# Fitting a minibinder to a hemerythrin-like protein

The starting design is a helical minibinder of 69 residues, with two helices lying against a hemerythrin-like domain-containing protein from the Terrabacteria group. All structures and binding outcomes here are computed predictions, not assay results.

Target: MTTLTQPLRDEHKELFPFVDQIRQAADLIGDAPVAEILRGVEEVYDFLAHHLKPHAEAEEAALYPVVQKVLGSPDATKTMSRDHVEVGRYIEELATLKKDIGGATLTAEQVKSLRRVLYGVYALVKLHFAKEEEVYLPILDRRLTPESAQEMFEAMEDAAHKAKHAAHDR

Starting binder: SIEELAKKAKELAKELKKIQKKNPDDFGDLEDFIDNQEDNIEQMVKFFFPKKVQKSMKEFYEELIKLYQ

This is the structural model for those sequences.
């Protein structure tokens, strides 16, 4: 049935097809026309910069402080925040790489870099979601009240909304 | 659950192994990614979990590392 953290699990379900799209875009590198590769890379970049990053910022602002308070340690979420730093680095690398996609073919270095970034961020995000859903969310389901869970999710929604507007205004 | 995390991690490792075998020459520095994730997971697992679970996650990262051997 519904757990206290079901709203976050539901949001993850909405994101999963786009995470799979990262893998699909990576599979095209070196094997598809450059125009198709560029469309895939642009779609992945849009997802990462405008949907995944705001989700991550909401977690940093509202979710992880609650986890740290429940577990009594700022170290409880350290590796989850490390994941978000690494996602940010992949987003920056992808932004640079996609600007250089053009011409009739990709160079060997472009193929290598695009595959590294796309497969790397795919794997990172999949493992990140698995850790969150299998370790962190069950802890919150046991330890929060309905009232504190609702407060947390309202704060997360507010933070995600602000992050999405910030990303678009650039 | 911890068992489900280990299962998902093993499935991901198998997926990456298949991808690497298909494109062995141009996979890039996935070894650096694997080293980073091994350390990342070790820190989390040491904070939360008993030694039994720690061993299972180590096996996951050992399979990922084999992609570069």

The binder's first helix runs from target Glu134 to target Arg23, while its second stretches from target Arg116 to target Ala76. Each trial introduces mutations into the parent, the best design so far. Mutated residues always belong to the binder, and the partners they touch belong to the target.

## Trial 1

What happens with tryptophan in place of Leu5, which rests on Ala130, Lys131 and Glu134, and aspartate in place of Ile41, which meets Leu127 and Lys131?

Result: The variant scores far below the parent and cannot be placed reliably. Crowding by tryptophan or burial of aspartate's charge could be responsible.

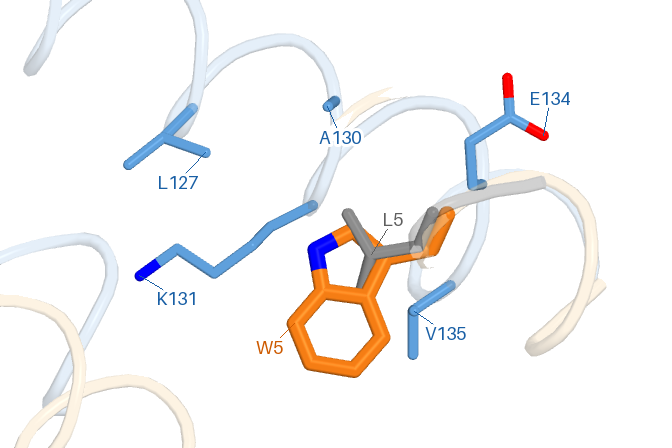
Tryptophan in place of Leu5 near target Ala130, Lys131 and Glu134, with the old side chain gray, the new orange and target residues blue. In every panel, a dashed line is a polar contact in that particular model; the discussion ignores those that don't recur across predictions.

## Trial 2

Loop residue Asn23 hydrogen-bonds to target Arg115. How does glutamate fare in its place?

Result: It is expected to reduce affinity, and the binding geometry becomes uncertain. An acid might seem suited to arginine, so the contacts leave this unexplained.

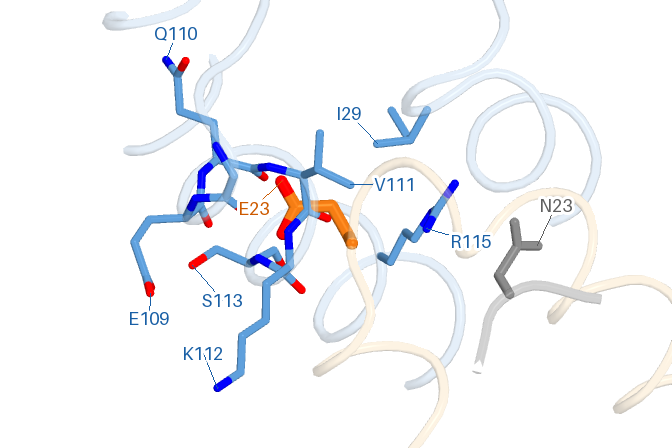
Glutamate in place of Asn23, near target Lys112 and Arg115.

## Trial 3

Glu15 forms a salt bridge with Arg23 and a hydrogen bond with Tyr122, while Phe33 covers Gly120, Ala123 and Leu124. What about lysine in place of Glu15 and methionine in place of Phe33?

Result: The pair is inferior by the score, with no dependable placement. Lysine may repel Arg23, and methionine may cover the nonpolar patch less well.

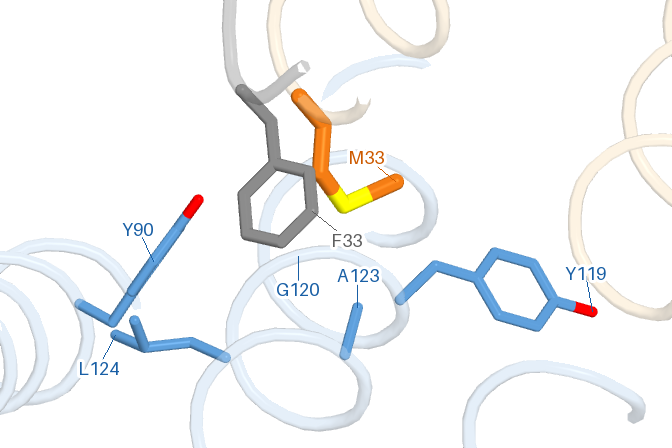
Methionine in place of Phe33, near target Gly120, Ala123 and Leu124.

## Trial 4

What does arginine in place of Glu15, the partner of target Arg23 and Tyr122, do alone?

Result: It scores far below the parent, and no clear arrangement emerges. Like lysine, it probably turns attraction to Arg23 into repulsion.

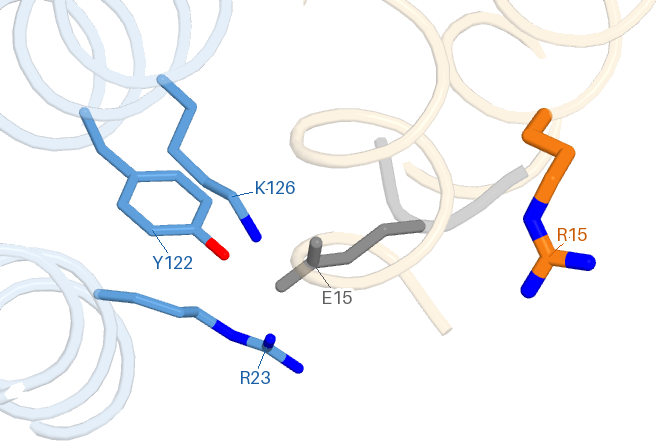
Arginine in place of Glu15, near target Arg23, Tyr122 and Lys126.

## Trial 5

Asp29, on the second helix, touches Arg116, and loop residue Phe48 contacts Leu71, Val135, Tyr136 and Ile139. What follows from tyrosine in place of each?

Result: The pair is expected to enhance affinity greatly and becomes the parent. Tyr29 lies against Arg116 and Tyr119, surfaces that plausibly suit an aromatic ring, while Tyr48 makes no lasting contact. Binder Lys8 and Asp32 gain salt bridges to target Glu133 and Arg116, respectively. This trial cannot apportion the credit.

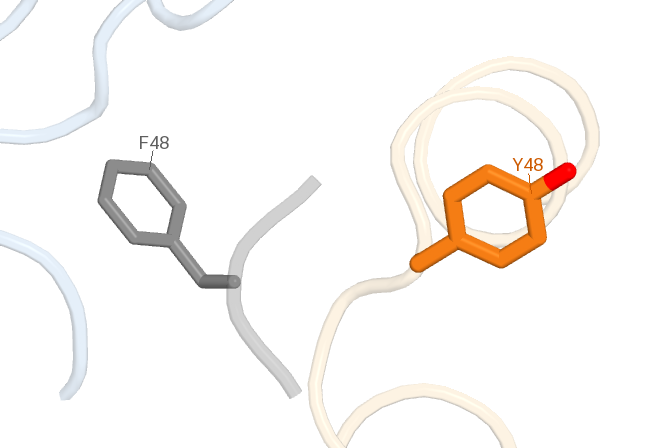
Tyrosine in place of Phe48, with no target residue close enough to draw.

## Trial 6

How does the design respond to aspartate in place of Tyr29, which leans on Arg116 and Tyr119, plus glutamate in place of Gln43, which touches Thr79?

Result: It is far inferior by the score. The binder shifts, Asp29 has no stable partner, and the salt bridges to Glu133 and Arg116 disappear. Glu43 pairs with target Lys78, apparently without compensating.

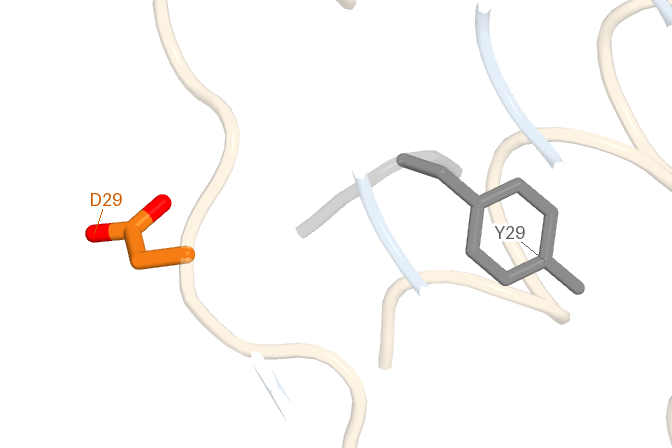
Aspartate in place of Tyr29, with no target residue within drawing range.

## Trial 7

What if the only mutation is aspartate in place of Tyr29, the ring against target Arg116 and Tyr119?

Result: This is expected to reduce affinity sharply, and the placement is unreliable. Tyr29 therefore matters in this parent, probably because its broad ring covers surface that a short acid cannot.

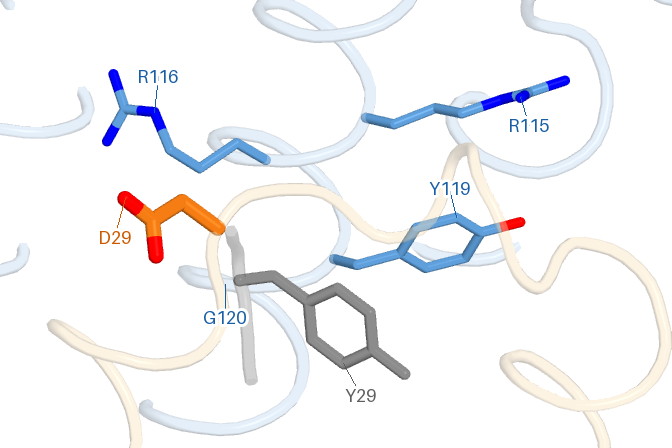
Aspartate in place of Tyr29, near target Arg116 and Tyr119.

## Trial 8

Asn40 hydrogen-bonds to Thr79 and Lys131, Gln43 touches Thr79, and Tyr29 contacts Arg116 and Tyr119. What comes of aspartate in place of both Tyr29 and Asn40, with glutamate in place of Gln43?

Result: The trio scores far below the parent, with no trustworthy geometry. Losing Tyr29 could account for this, so little is learned about the other mutations.

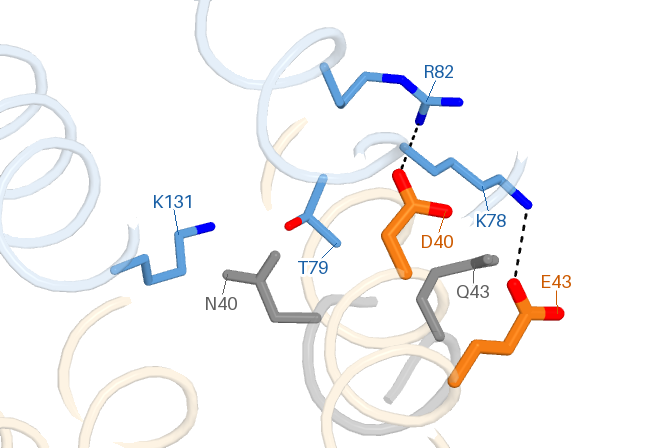
Aspartate in place of Asn40 and glutamate in place of Gln43, near target Lys78, Thr79, Arg82 and Lys131.

## Trial 9

Asp32 bonds with Tyr90 and Arg116, and Phe49 rests on Val135 and Tyr136. What about asparagine in place of Asp32 and valine in place of Phe49?

Result: By the score, the variant is far inferior. Asn32 only grazes Glu86 and Tyr90, and Val49 has no consistent contact. The lost salt bridge and lost nonpolar bulk may both contribute.

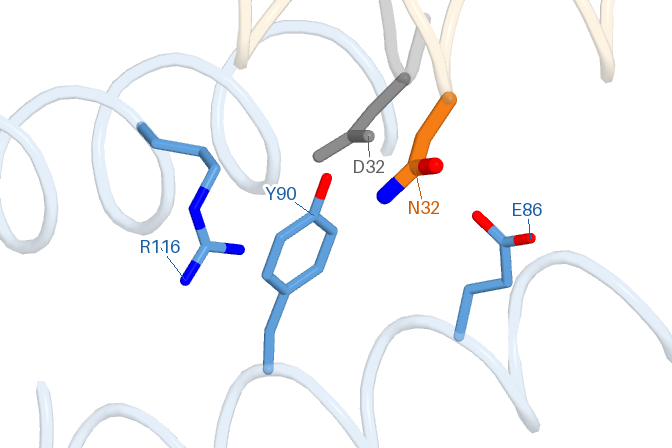
Asparagine in place of Asp32, near target Glu86, Tyr90 and Arg116.

## Trial 10

How does lysine do in place of Asn40, which hydrogen-bonds to target Thr79 and Lys131?

Result: A large reduction in affinity is expected, and the binder's position is uncertain. A positive charge beside Lys131 is the likely problem.

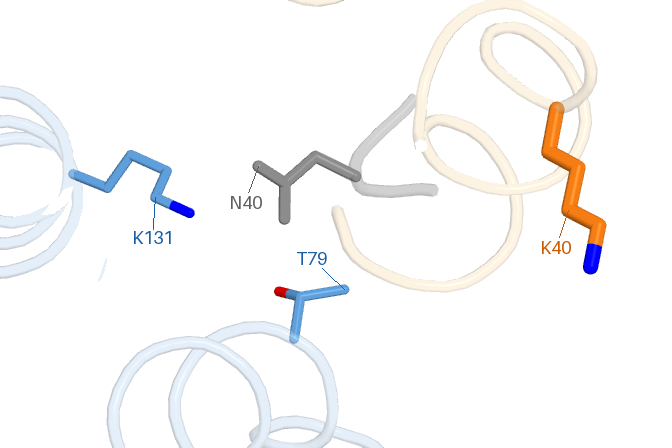
Lysine in place of Asn40, near target Thr79 and Lys131.

## Trial 11

Glu4 sits against the like-charged Glu134, Leu12 touches Lys126 and Leu127, and Asp32 bonds with Tyr90 and Arg116. What follows from leucine in place of Glu4, arginine in place of Leu12 and glutamate in place of Asp32?

Result: The design scores far below the parent. It sits differently, and none of the new residues holds a contact. Arginine may be unwelcome beside Lys126, though its effect is not isolated.

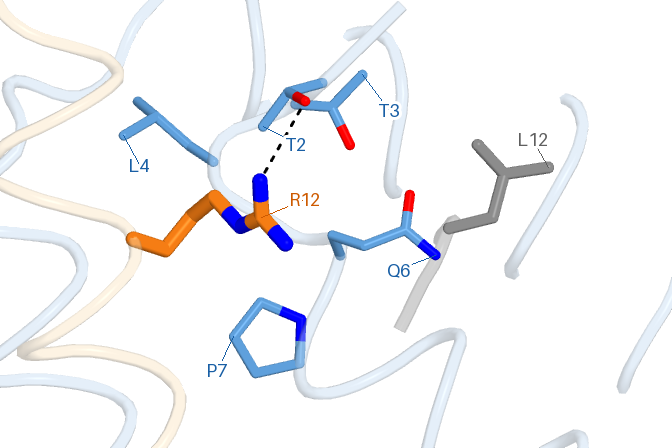
Arginine in place of Leu12, near target Thr3, Leu4 and Gln6.

## Trial 12

Consider arginine in place of Glu4 (beside Glu134), tryptophan in place of Leu12 (on Lys126 and Leu127) and aspartate in place of Asn36 (hydrogen-bonded to Asp83). How do they fare?

Result: They are far inferior by the score and yield no convincing complex. Tryptophan may be too bulky, or aspartate may repel Asp83.

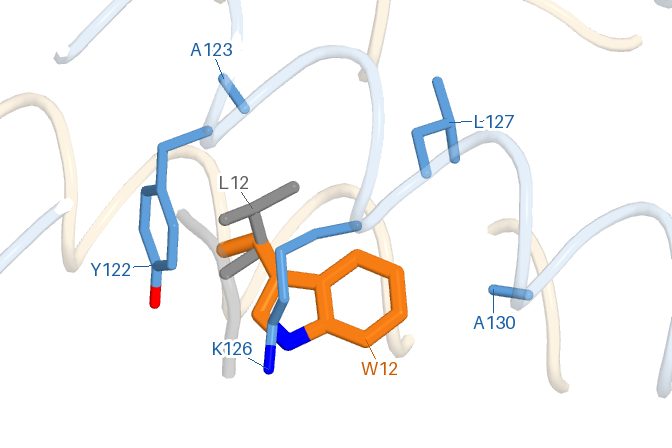
Tryptophan in place of Leu12, near target Ala123, Lys126 and Leu127.

## Trial 13

What does alanine do in place of both Glu4, beside Glu134, and Leu5, against Ala130, Lys131 and Glu134?

Result: The pair is expected to reduce affinity substantially. Ala4 still touches Glu134, but Ala5 merely brushes the target. Lost leucine packing may outweigh any relief of charge repulsion.

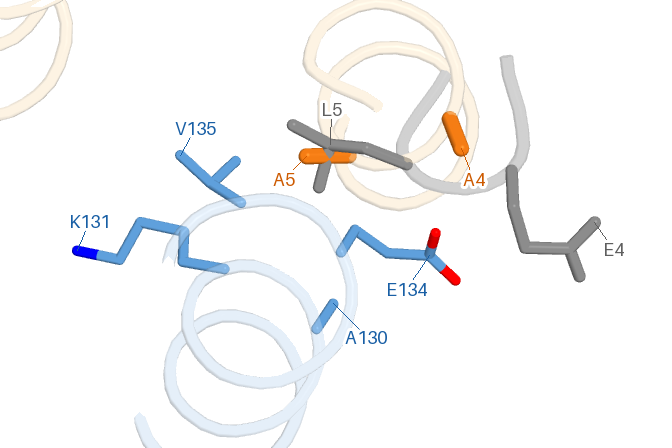
Alanine in place of Glu4 and Leu5, near target Ala130, Lys131 and Glu134.

## Trial 14

Ile19 touches Arg23 and Tyr119, and Met57, on the third helix, reaches Leu127. What about glutamine in place of Ile19 and isoleucine in place of Met57?

Result: The variant scores about level with the parent, which is retained. Gln19 hydrogen-bonds to Tyr119 while Ile57 loses touch with the target, so gains and losses may cancel.

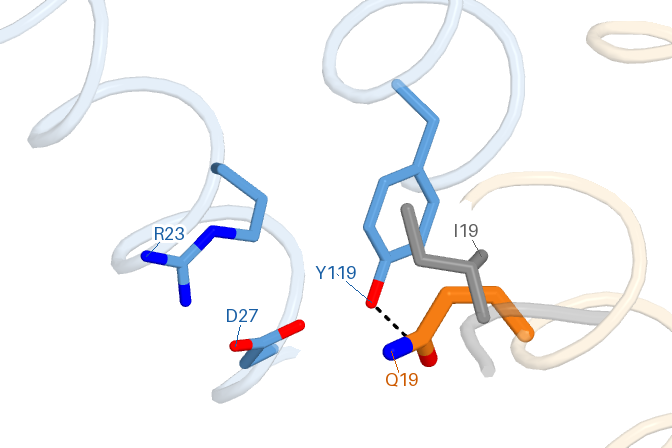
Glutamine in place of Ile19, near target Arg23, Asp27 and Tyr119.

## Trial 15

Phe27 has no regular partner, Asn40 bonds with Thr79 and Lys131, and Gln43 touches Thr79. What comes of leucine in place of Phe27, aspartate in place of Asn40 and glutamate in place of Gln43?

Result: The combination is superior by the score and becomes the parent. Asp40 forms salt bridges with Arg82 and Lys131, despite nearby Asp83. Glu43 lies against Lys78 and Thr79, and Leu27 stays uninvolved. The acids probably suit this basic patch, though no mutation is isolated.

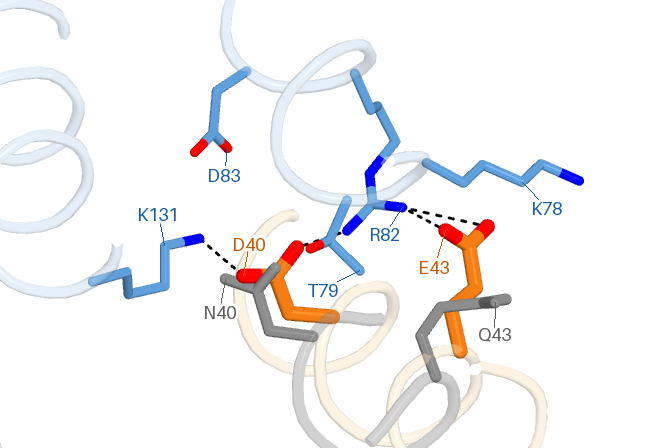
Aspartate in place of Asn40 and glutamate in place of Gln43, near target Lys78, Thr79, Arg82 and Lys131.

## Trial 16

Ile19 contacts Arg23 and Tyr119, Asp26 touches Lys112 and pairs with Arg115, and Glu43 meets Lys78 and Thr79. How do glutamine in place of Ile19, tryptophan in place of Asp26 and histidine in place of Glu43 perform?

Result: They score far below the parent. Gln19 and Trp26 contact Tyr119, and His43 keeps only Thr79. Since Gln19 appeared tolerable earlier, removing two acids from basic surroundings is the likelier cause.

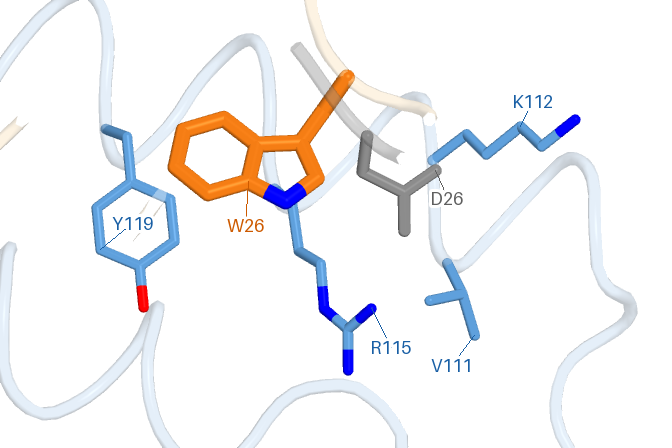
Tryptophan in place of Asp26, near target Lys112, Arg115 and Tyr119.

## Trial 17

Ala9, on the first helix, only skims target Leu127. What does leucine do in its place?

Result: It is expected to enhance affinity and is carried forward. Leu9 also only skims Leu127, so direct contact does not explain the gain. Binder Phe47 picks up target Ser73 and Ala76, and binder Phe49 regains target Val135, perhaps through subtle repacking.

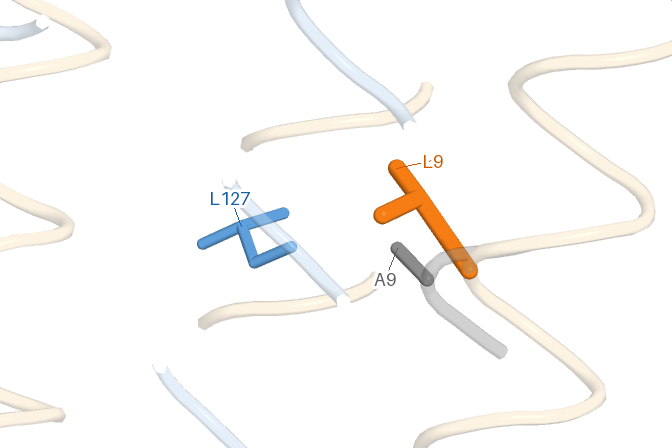
Leucine in place of Ala9, near target Leu127.

## Trial 18

Glu4 adjoins Glu134, Leu16 grazes Ala123, and Asp40 pairs with Arg82 and Lys131. What about glutamine in place of Glu4, alanine in place of Leu16 and asparagine in place of Asp40?

Result: The variant is far inferior by the score, with no reliable placement. Neutralizing Asp40 would forfeit its salt bridges, and shrinking Leu16 may loosen the binder's core.

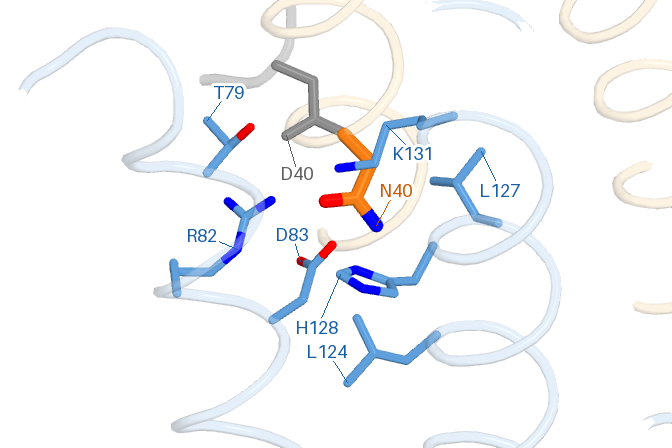
Asparagine in place of Asp40, near target Thr79, Arg82 and Lys131.

## What does this target want?

The best design comes from trial 17. It carries Leu9, Leu27, Tyr29, Asp40, Glu43 and Tyr48, scores far above the start and has a confidently predicted interface.

Final binder: SIEELAKKLKELAKELKKIQKKNPDDLGYLEDFIDNQEDDIEEMVKFYFPKKVQKSMKEFYEELIKLYQ

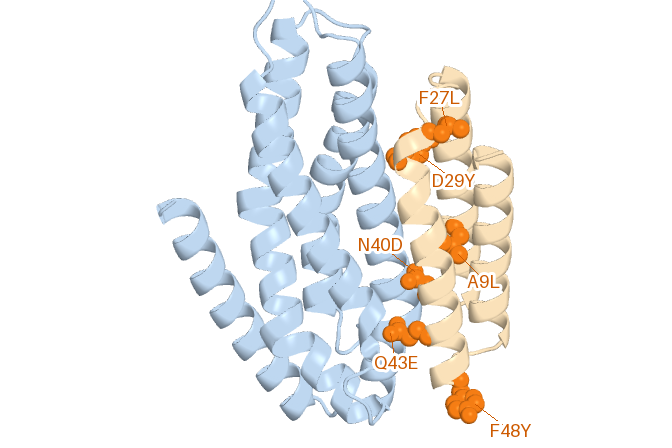
The final complex, with the target pale blue, the binder pale orange and side chains that differ from the start as orange spheres.

The predictions favor a nonpolar center bordered by acids. Single mutations support binder Tyr29 against target Arg116 and Tyr119, Glu15 opposite target Arg23, Asn23 beside target Arg115, and leucine over alanine at position 9.

Combined mutations suggest keeping binder Asp40 between target Arg82 and Lys131, along with acids at positions 26, 32 and 43. They also favor leucines at binder positions 5 and 12 and phenylalanines at 33 and 49, covering the target from Ala123 to Tyr136.

The predictions argue against positive charges at binder positions 15 and 40, glutamate at 23 and aspartate at 29. Less certainly, they discourage large size changes at positions 5 and 12.